The site on this DUF5071 domain-containing protein poses a mixed chemical problem: its helices expose aliphatic and aromatic side chains among acidic, basic and amide groups. A partner has to cover the nonpolar surface without stranding the polar groups away from water.

Target sequence: MKKQQSGCGSGSVKGFSTGSLYGIYTMRLVPVDKFDDEACENMMAASNEDLVPYIDDLLECLQDLNWPIAGPVSERLSTLGVELVKPVLDVLNSDDDVWKYWIVSHFLYQVEKEVFQLCRFKLNSIKLHPTKGEVEEEVHDVVCELLLARKTA

Starting binder, a 70-residue minibinder: PPPGHAGASSEERSPRLRSLERMLARELEEQAAFAREKPDTFSPSQLEIIIEVLEEQAEEMVQLAREAAQ

The two are predicted to dock like this:
């Protein structure tokens, strides 16, 4: 009989990062509320590589575009590349039709062509087979508008 | 040469199945064109993301085709 056990971890002391940018590594990059200008400024100054781990959290800031920081978050996040695709598809596959509405009607107009192209199959699925909630929350309407506005060249 | 027979019968397909088939064909062609035009613009980790997305979308296309055939 063979048993394998992971060794227990060291104490509670965190190791220091040997990474690149010390200040960026320790700064808050995700706003905690609609008035969190500090995290928003840090996020706008961070590199795309540093933002990738936080894409899901940053997309949550776009659940209500009436938030003062939602515009800046949307604009900054939209410059990321294909790392956006899976997180965006997760929103589009969710039951949160209000969130889908804002992602489709605003964020997906701003993303790079490659990101849009990889989301287009899901957008076409919503166009052809919308759920009742997607119709009621006008997600179907804005998907159809987006697909027309961003035809592939 | 004599003209070919154009009246050969085929099994009817539902309008939804034909619409789905056209969408799938278009999306596959667009994804293939996407992959061919810019292979050097993506890092290895970005390419892995693209492949995973395309594999997931292919599985969804198969599922939609099965449901339409029901």
């Amino acid at each position: 009989m063979k048993k394998q056990q992971s060794g227990c971890g060291s104490g509670s002391v965190k190791g220091f990062s040997t990474g690149s940018l010390y200040g960026i590594y320790t700064m808050r990059l995700v706003p905690v509320d609609k008035f969190d200008d500090e995290a928003c400024e840090n996020m706008m100054a961070a590199s795309n590589e540093d933002l990738v781990p936080y894409i899901d959290d940053l997309l949550e800031c776009l659940q209500d575009l009436n938030w003062p920081i939602a515009g800046p978050v949307s604009e900054r996040l939209s410059t990321l590349g294909v790392e956006l695709v899976k997180p965006v598809l997760d929103v589009l596959n969710s039951d949160d039709d209000v969130w889908k509405y804002w992602i489709v009607s605003h964020f997906l107009y701003q993303v790079e062509k490659e990101v849009f192209q990889l989301c287009r199959f899901k957008l076409n699925s919503i166009k052809l087979h919308p759920t009742k909630g997607e119709v009621e929350e006008e997600v179907h309407d804005v998907v159809c508008e987006l697909l027309l506005a961003r035809k592939t060249a | 040469p004599p003209p070919g027979h154009a009246g050969a019968s085929s099994e009817e397909r539902s309008p939804r199945l034909r619409s789905l088939e056209r969408m799938l064909a278009r999306e596959l062609e667009e994804q293939a064109a996407f992959a061919r035009e810019k292979p050097d613009t993506f890092s290895p980790s970005q390419l892995e993301i693209i492949i995973e997305v395309l594999e997931e979308q292919a599985e969804e296309m198969v599922q939609l085709a099965r449901e339409a055939a029901q």

The binder's first helix places Met23, Glu27, Glu30 and Phe34 along the target from Glu114 to Leu128. Its second helix runs from target Val82 and Glu83 past Leu118 to Phe121. All structures and changes in binding described here are predictions, not measurements. Each trial applies one or more swaps to the baseline, the best design so far. Residue numbers up to 70 refer to the binder, and higher ones to the target.

## Trial 1: Leu54Ser + Glu60Ile

With Leu54Ser + Glu60Ile, computed binding goes down sharply. In the baseline, Leu54 rests on target Leu118 and Glu60 lies against Phe121, whereas the variant cannot be placed reliably. Serine probably removes useful nonpolar cover, but its effect cannot be separated from that of the isoleucine.

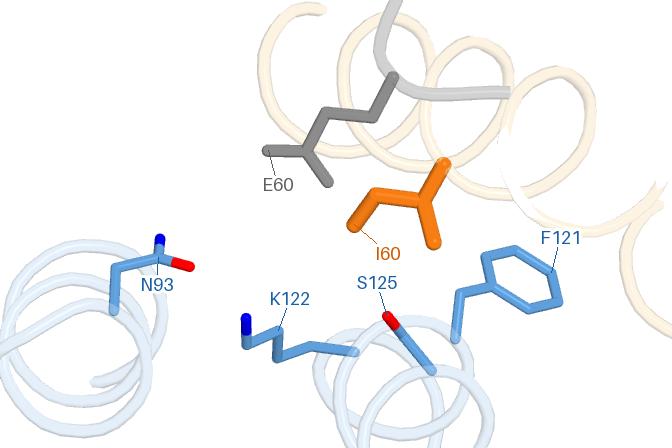
Glu60Ile near target Asn93, Phe121, Lys122 and Ser125, with the old side chain gray, the new one orange and target residues blue. Throughout, dashed lines are the polar contacts of just the one model drawn; the text counts only contacts that most of the models share.

## Trial 2: Glu27Leu

Glu27Leu is predicted to impair binding. The glutamate lies against target Arg120 and Phe121, forming a salt bridge with the arginine and a hydrogen bond to Asn124. Leucine keeps only the Phe121 contact, which suggests that a greasier side chain does not compensate for the lost polar pairing.

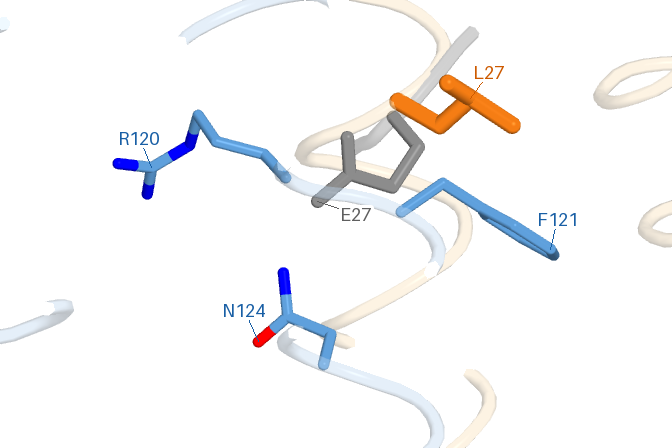
Glu27Leu beside target Arg120, Phe121 and Asn124.

## Trial 3: Phe34His

Phe34His comes out behind in the prediction. Phenylalanine spans target Glu114, Gln117 and Leu118, while histidine only grazes Glu114. The smaller, more polar ring seems to cover this patch poorly, and new contacts from binder Leu24 to Phe121 and Gln31 to Leu118 do not make up the difference.

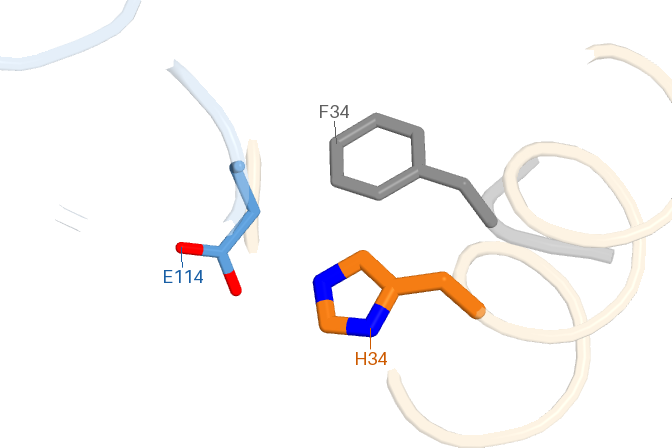
Phe34His near target Glu114, with the old binder laid onto the new pose.

## Trial 4: Glu27Pro + Glu30Tyr

Predicted affinity is lower for Glu27Pro + Glu30Tyr. Both glutamates form salt bridges with target Arg120, and both bridges disappear, as does the hydrogen bond to Asn124. Proline still touches Arg120, tyrosine merely brushes Lys113, and binder Phe34 loses Gln117. Lost charge pairing is a plausible cause, although proline may also strain the helix.

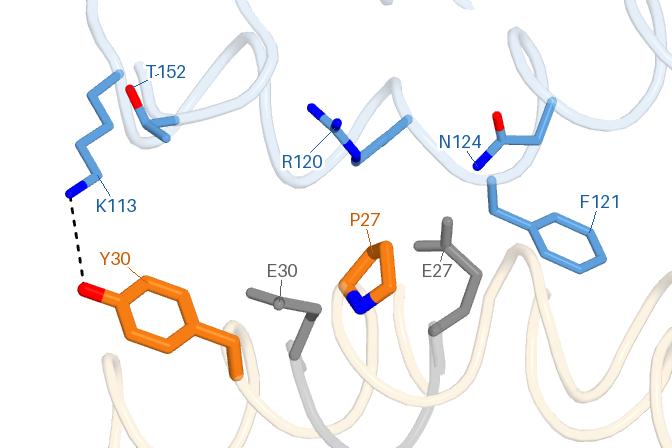
Glu27Pro + Glu30Tyr with target Lys113, Arg120, Phe121, Asn124 and Thr152.

## Trial 5: Glu27Lys

The modelled interface deteriorates with Glu27Lys. Lysine retains the contact with target Phe121 but gives up Arg120 and Asn124, as might be expected of a positive charge introduced near an arginine. A salt bridge appears elsewhere, between binder Lys38 and target Glu114, without rescuing the design.

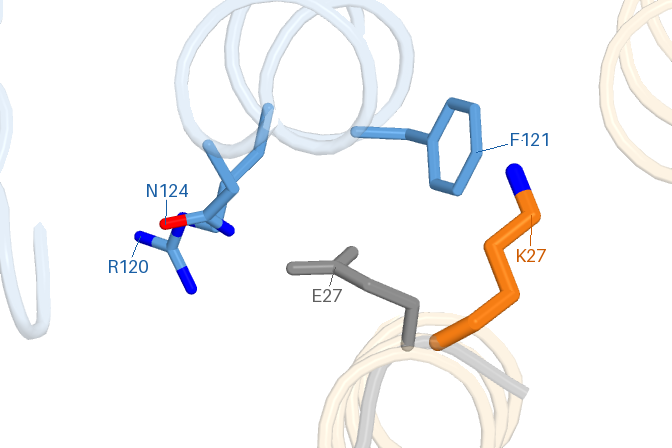
Glu27Lys next to target Arg120, Phe121 and Asn124.

## Trial 6: Gln57Leu

Gln57Leu falls far behind in the prediction. The glutamine lies against target Phe121 and donates a hydrogen bond to the backbone of Leu118. Leucine cannot make that bond, and the variant has no dependable binding pose. The amide may therefore help to locate the second helix on a largely nonpolar patch.

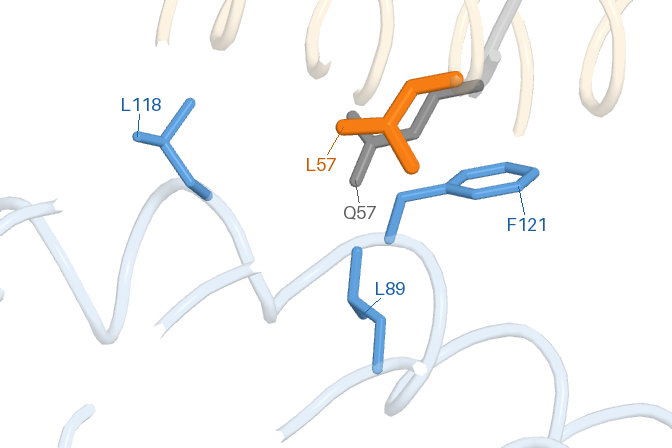
Gln57Leu among target Leu89, Leu118 and Phe121.

## Trial 7: Glu27Asp

Computed binding is essentially unchanged by Glu27Asp, and the baseline keeps its glutamate. The shorter aspartate preserves the salt bridge to target Arg120 but loses Phe121 and Asn124. Nearby contacts rearrange: Phe121 gains binder Leu20 and loses Met23, while Leu118 gains Gln31 and loses Phe34. Set beside leucine and lysine, this result suggests that the negative charge matters more than the bond to Asn124.

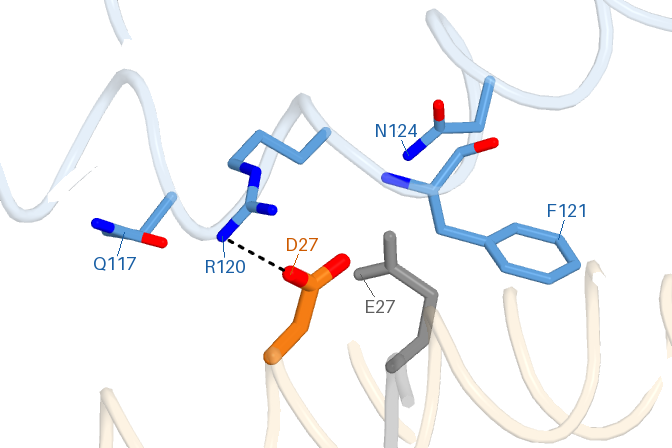
Glu27Asp with target Gln117, Arg120, Phe121 and Asn124.

## Trial 8: Ile49Tyr

Predicted affinity is much lower with Ile49Tyr. Isoleucine sits against target Val82 and Glu83, and no trustworthy arrangement emerges for the tyrosine variant. Its long, rigid ring may be too large for the space between the helices.

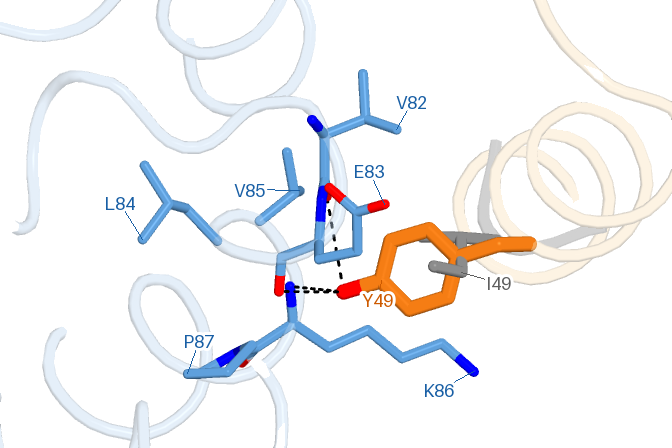
Ile49Tyr beside the target stretch from Val82 to Pro87.

## Trial 9: Val53Ile + Gln57Ser

Val53Ile + Gln57Ser is predicted to impair binding severely. Baseline Val53 touches target Val85 and Leu118, close to where Gln57 bonds to the backbone, but the variant's contacts are uncertain. Serine is probably too short to make that bond, which would agree with trial 6, though added bulk at position 53 could also contribute.

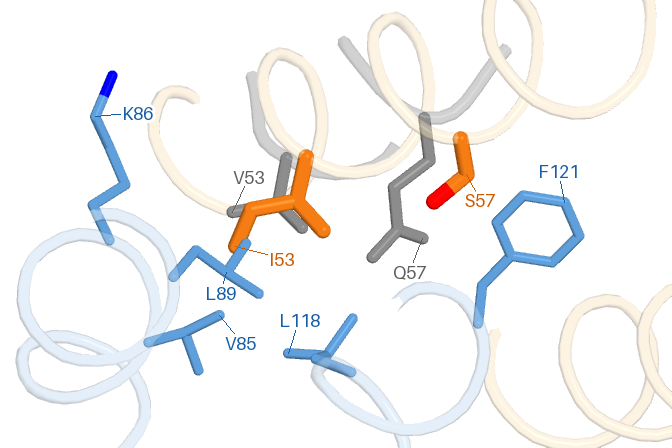
Val53Ile + Gln57Ser with target Val85, Lys86, Leu89, Leu118 and Phe121.

## Trial 10: Phe34Leu + Ile49Leu

Computed binding drops steeply with Phe34Leu + Ile49Leu. The original residues cover separate patches, around target Gln117 and Val82 respectively, and the variant has no well-defined position on the target. Both swaps preserve nonpolar character, so shape seems to matter at one or both sites.

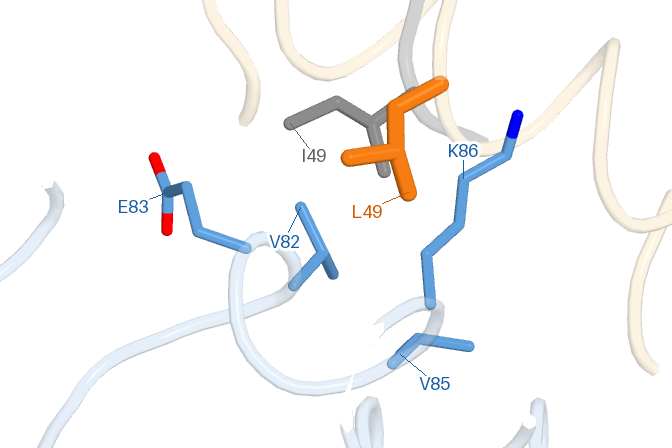
Ile49Leu near target Val82, Glu83, Val85 and Lys86.

## Trial 11: Glu27Lys + Met61Ile

Glu27Lys + Met61Ile comes out behind in the prediction. The swaps replace an acidic partner of target Arg120 and a methionine that touches Phe121, and the resulting pose is too uncertain to interpret. Glu27Lys is already unfavorable alone, so little can be inferred about isoleucine at position 61.

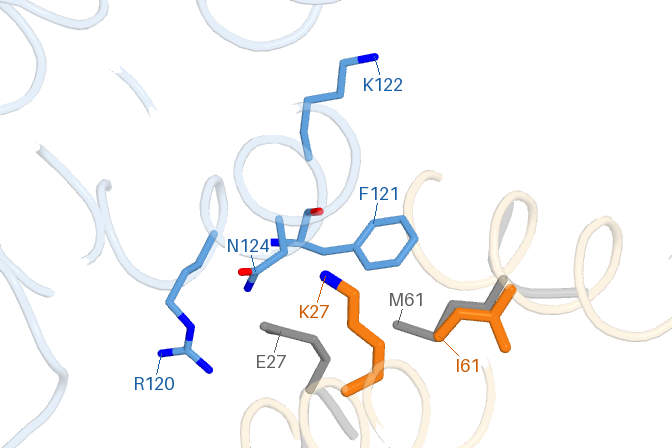
Glu27Lys + Met61Ile laid onto the earlier design's pose, with target Arg120, Phe121, Lys122 and Asn124.

## Trial 12: Met23Val + Met61Leu

The modelled interface improves with Met23Val + Met61Leu, and both swaps enter the baseline. Valine keeps the contacts of Met23 with target Asn124 and Leu128 but releases Phe121, which Leu61 now only skims. Binder Leu24 comes into contact with that ring, and Leu20 reaches Leu128 and His129, while Phe34 and Val53 lose Leu118. The shorter side chains may let the first helix settle closer at this end of the site, but neither swap can be credited alone.

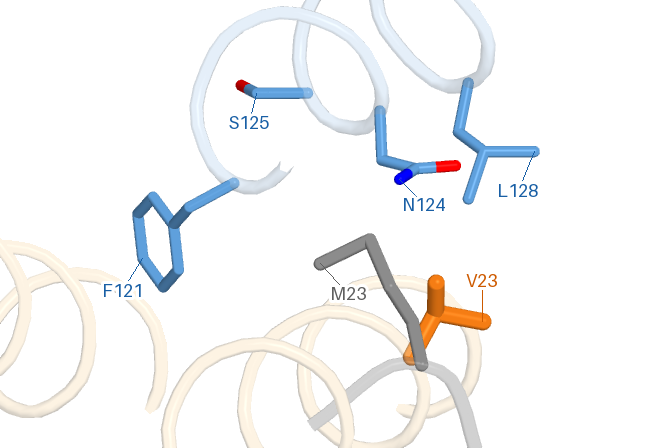
Met23Val with target Phe121, Asn124, Ser125 and Leu128.

## Trial 13: Leu24His

Against the new baseline, Leu24His has far lower predicted affinity. Leucine nestles against target Phe121, Asn124 and Ser125. Histidine still touches Phe121 and adds hydrogen bonds to its backbone and to Ser125, so the contacts alone do not explain the size of the loss. Burying a polar ring may cost more than those bonds return.

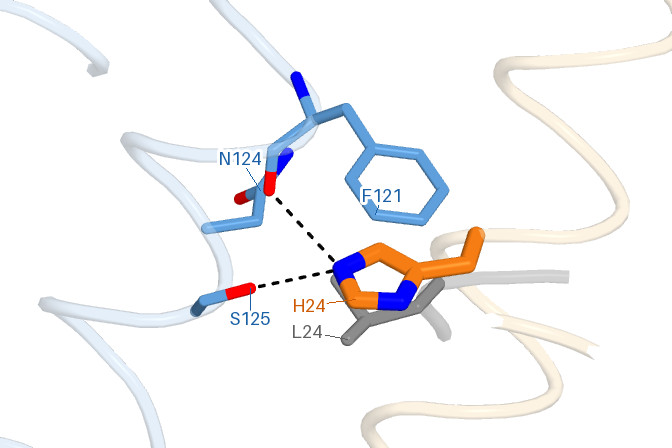
Leu24His against target Phe121, Asn124 and Ser125.

## Trial 14: Gln46Tyr

Gln46Tyr makes the modelled interface deteriorate greatly. Glutamine lies over target Val82 and Glu83 and forms a hydrogen bond with the latter, while the variant cannot be positioned with confidence. A bulky phenol probably cannot reproduce the fit of the flexible amide.

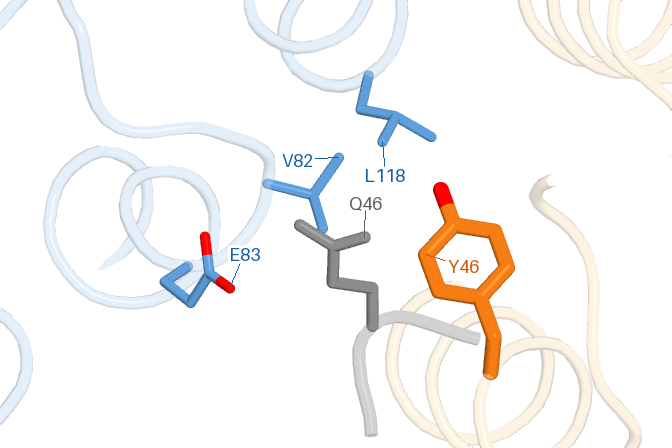
Gln46Tyr laid onto the earlier design's pose, near target Val82, Glu83 and Leu118.

## Trial 15: Glu27Val + Ile50Trp

The prediction puts Glu27Val + Ile50Trp far behind the baseline. Valine removes the charge that pairs with target Arg120, and tryptophan puts a large ring where isoleucine fits against Val82 and Leu118. With no reliable model of the new complex, lost pairing and crowding both remain possible causes.

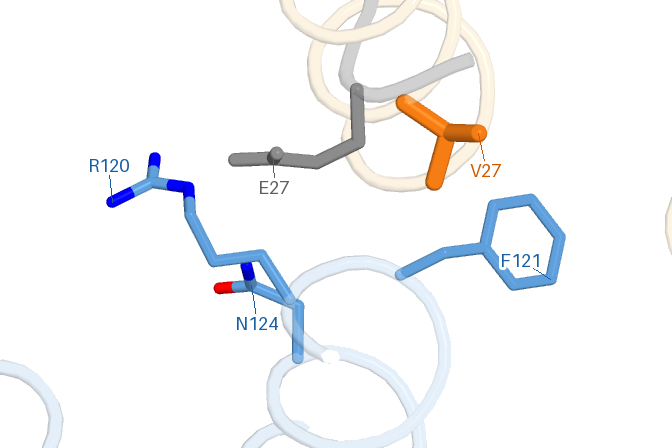
Glu27Val laid onto the earlier design's pose, beside target Arg120, Phe121 and Asn124.

## Trial 16: Glu27Tyr

Computed binding goes down by a wide margin with Glu27Tyr. Tyrosine cannot replace the glutamate's salt bridge to target Arg120, and no convincing bound arrangement appears. Its bulk may add a further penalty beside Phe121 and Asn124.

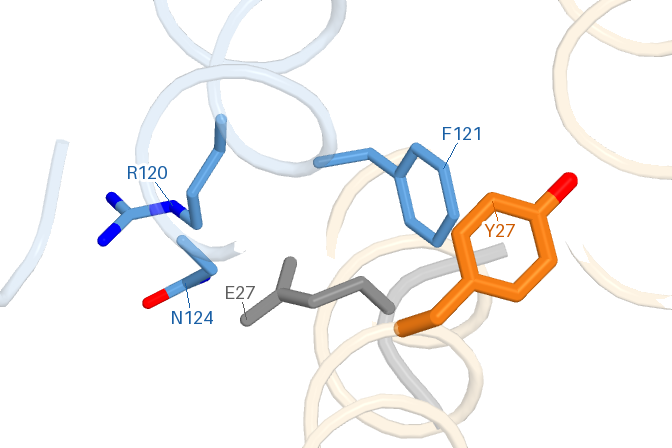
Glu27Tyr with target Arg120, Phe121 and Asn124.

## Trial 17: Leu64Ile

Leu64Ile is predicted to improve binding and is carried forward. Position 64 lies on the binder's second helix, where neither leucine nor isoleucine makes a persistent contact with the target. The contacts do not explain the gain, although an indirect effect on how the binder's helices pack is possible.

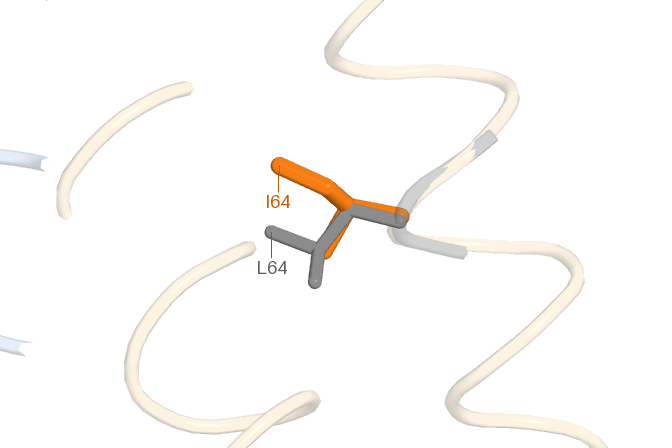
Leu64Ile, with no target residue close enough to be drawn.

## The final design and what the target wants

The best design combines Met23Val + Met61Leu + Leu64Ile. It comes out far ahead of the starting binder in the prediction, and its interface is modelled with confidence.

Final sequence: PPPGHAGASSEERSPRLRSLERVLARELEEQAAFAREKPDTFSPSQLEIIIEVLEEQAEELVQIAREAAQ

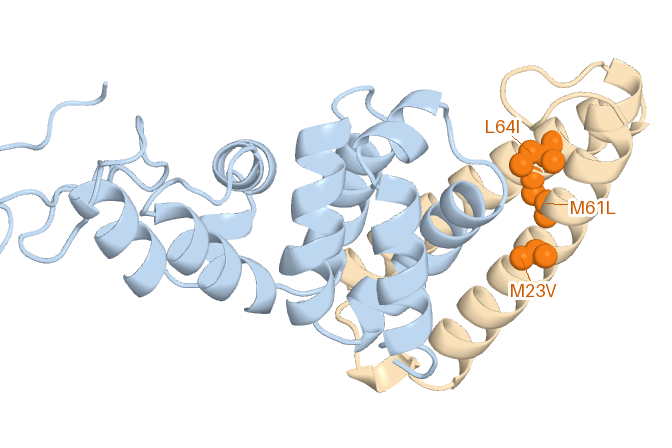
The whole final complex, with the target pale blue, the binder pale orange and the side chains that differ from the start as orange spheres.

The predictions favor a largely aliphatic surround for target Phe121, supplied by binder Leu24, Leu28 and Leu61, with Leu20 and Val23 extending the cover to Leu128. Further along, Ile49, Ile50 and Val53 present compact, branched side chains to the surface around target Val82, Val85 and Leu118. Binder Phe34 and Phe42 lie against Glu114, and position 34 does better with phenylalanine than with histidine.

The favored polar groups have specific partners. Position 27 calls for an acid facing target Arg120, with glutamate and aspartate about equal. Glutamine suits position 57, where it bonds to the Leu118 backbone, and position 46, where it bonds to Glu83. The final model also links binder Gln31 to the Gln117 backbone and pairs Glu52 and Glu56 with Lys86, although no trial tests these residues.

The predictions disfavor neutral or positive residues at position 27, histidine at 24, loss of the amide at 57, and tyrosine at 46 or 49. Overall, they favor close-fitting nonpolar side chains that leave the Arg120 salt bridge and the glutamine hydrogen bonds in place.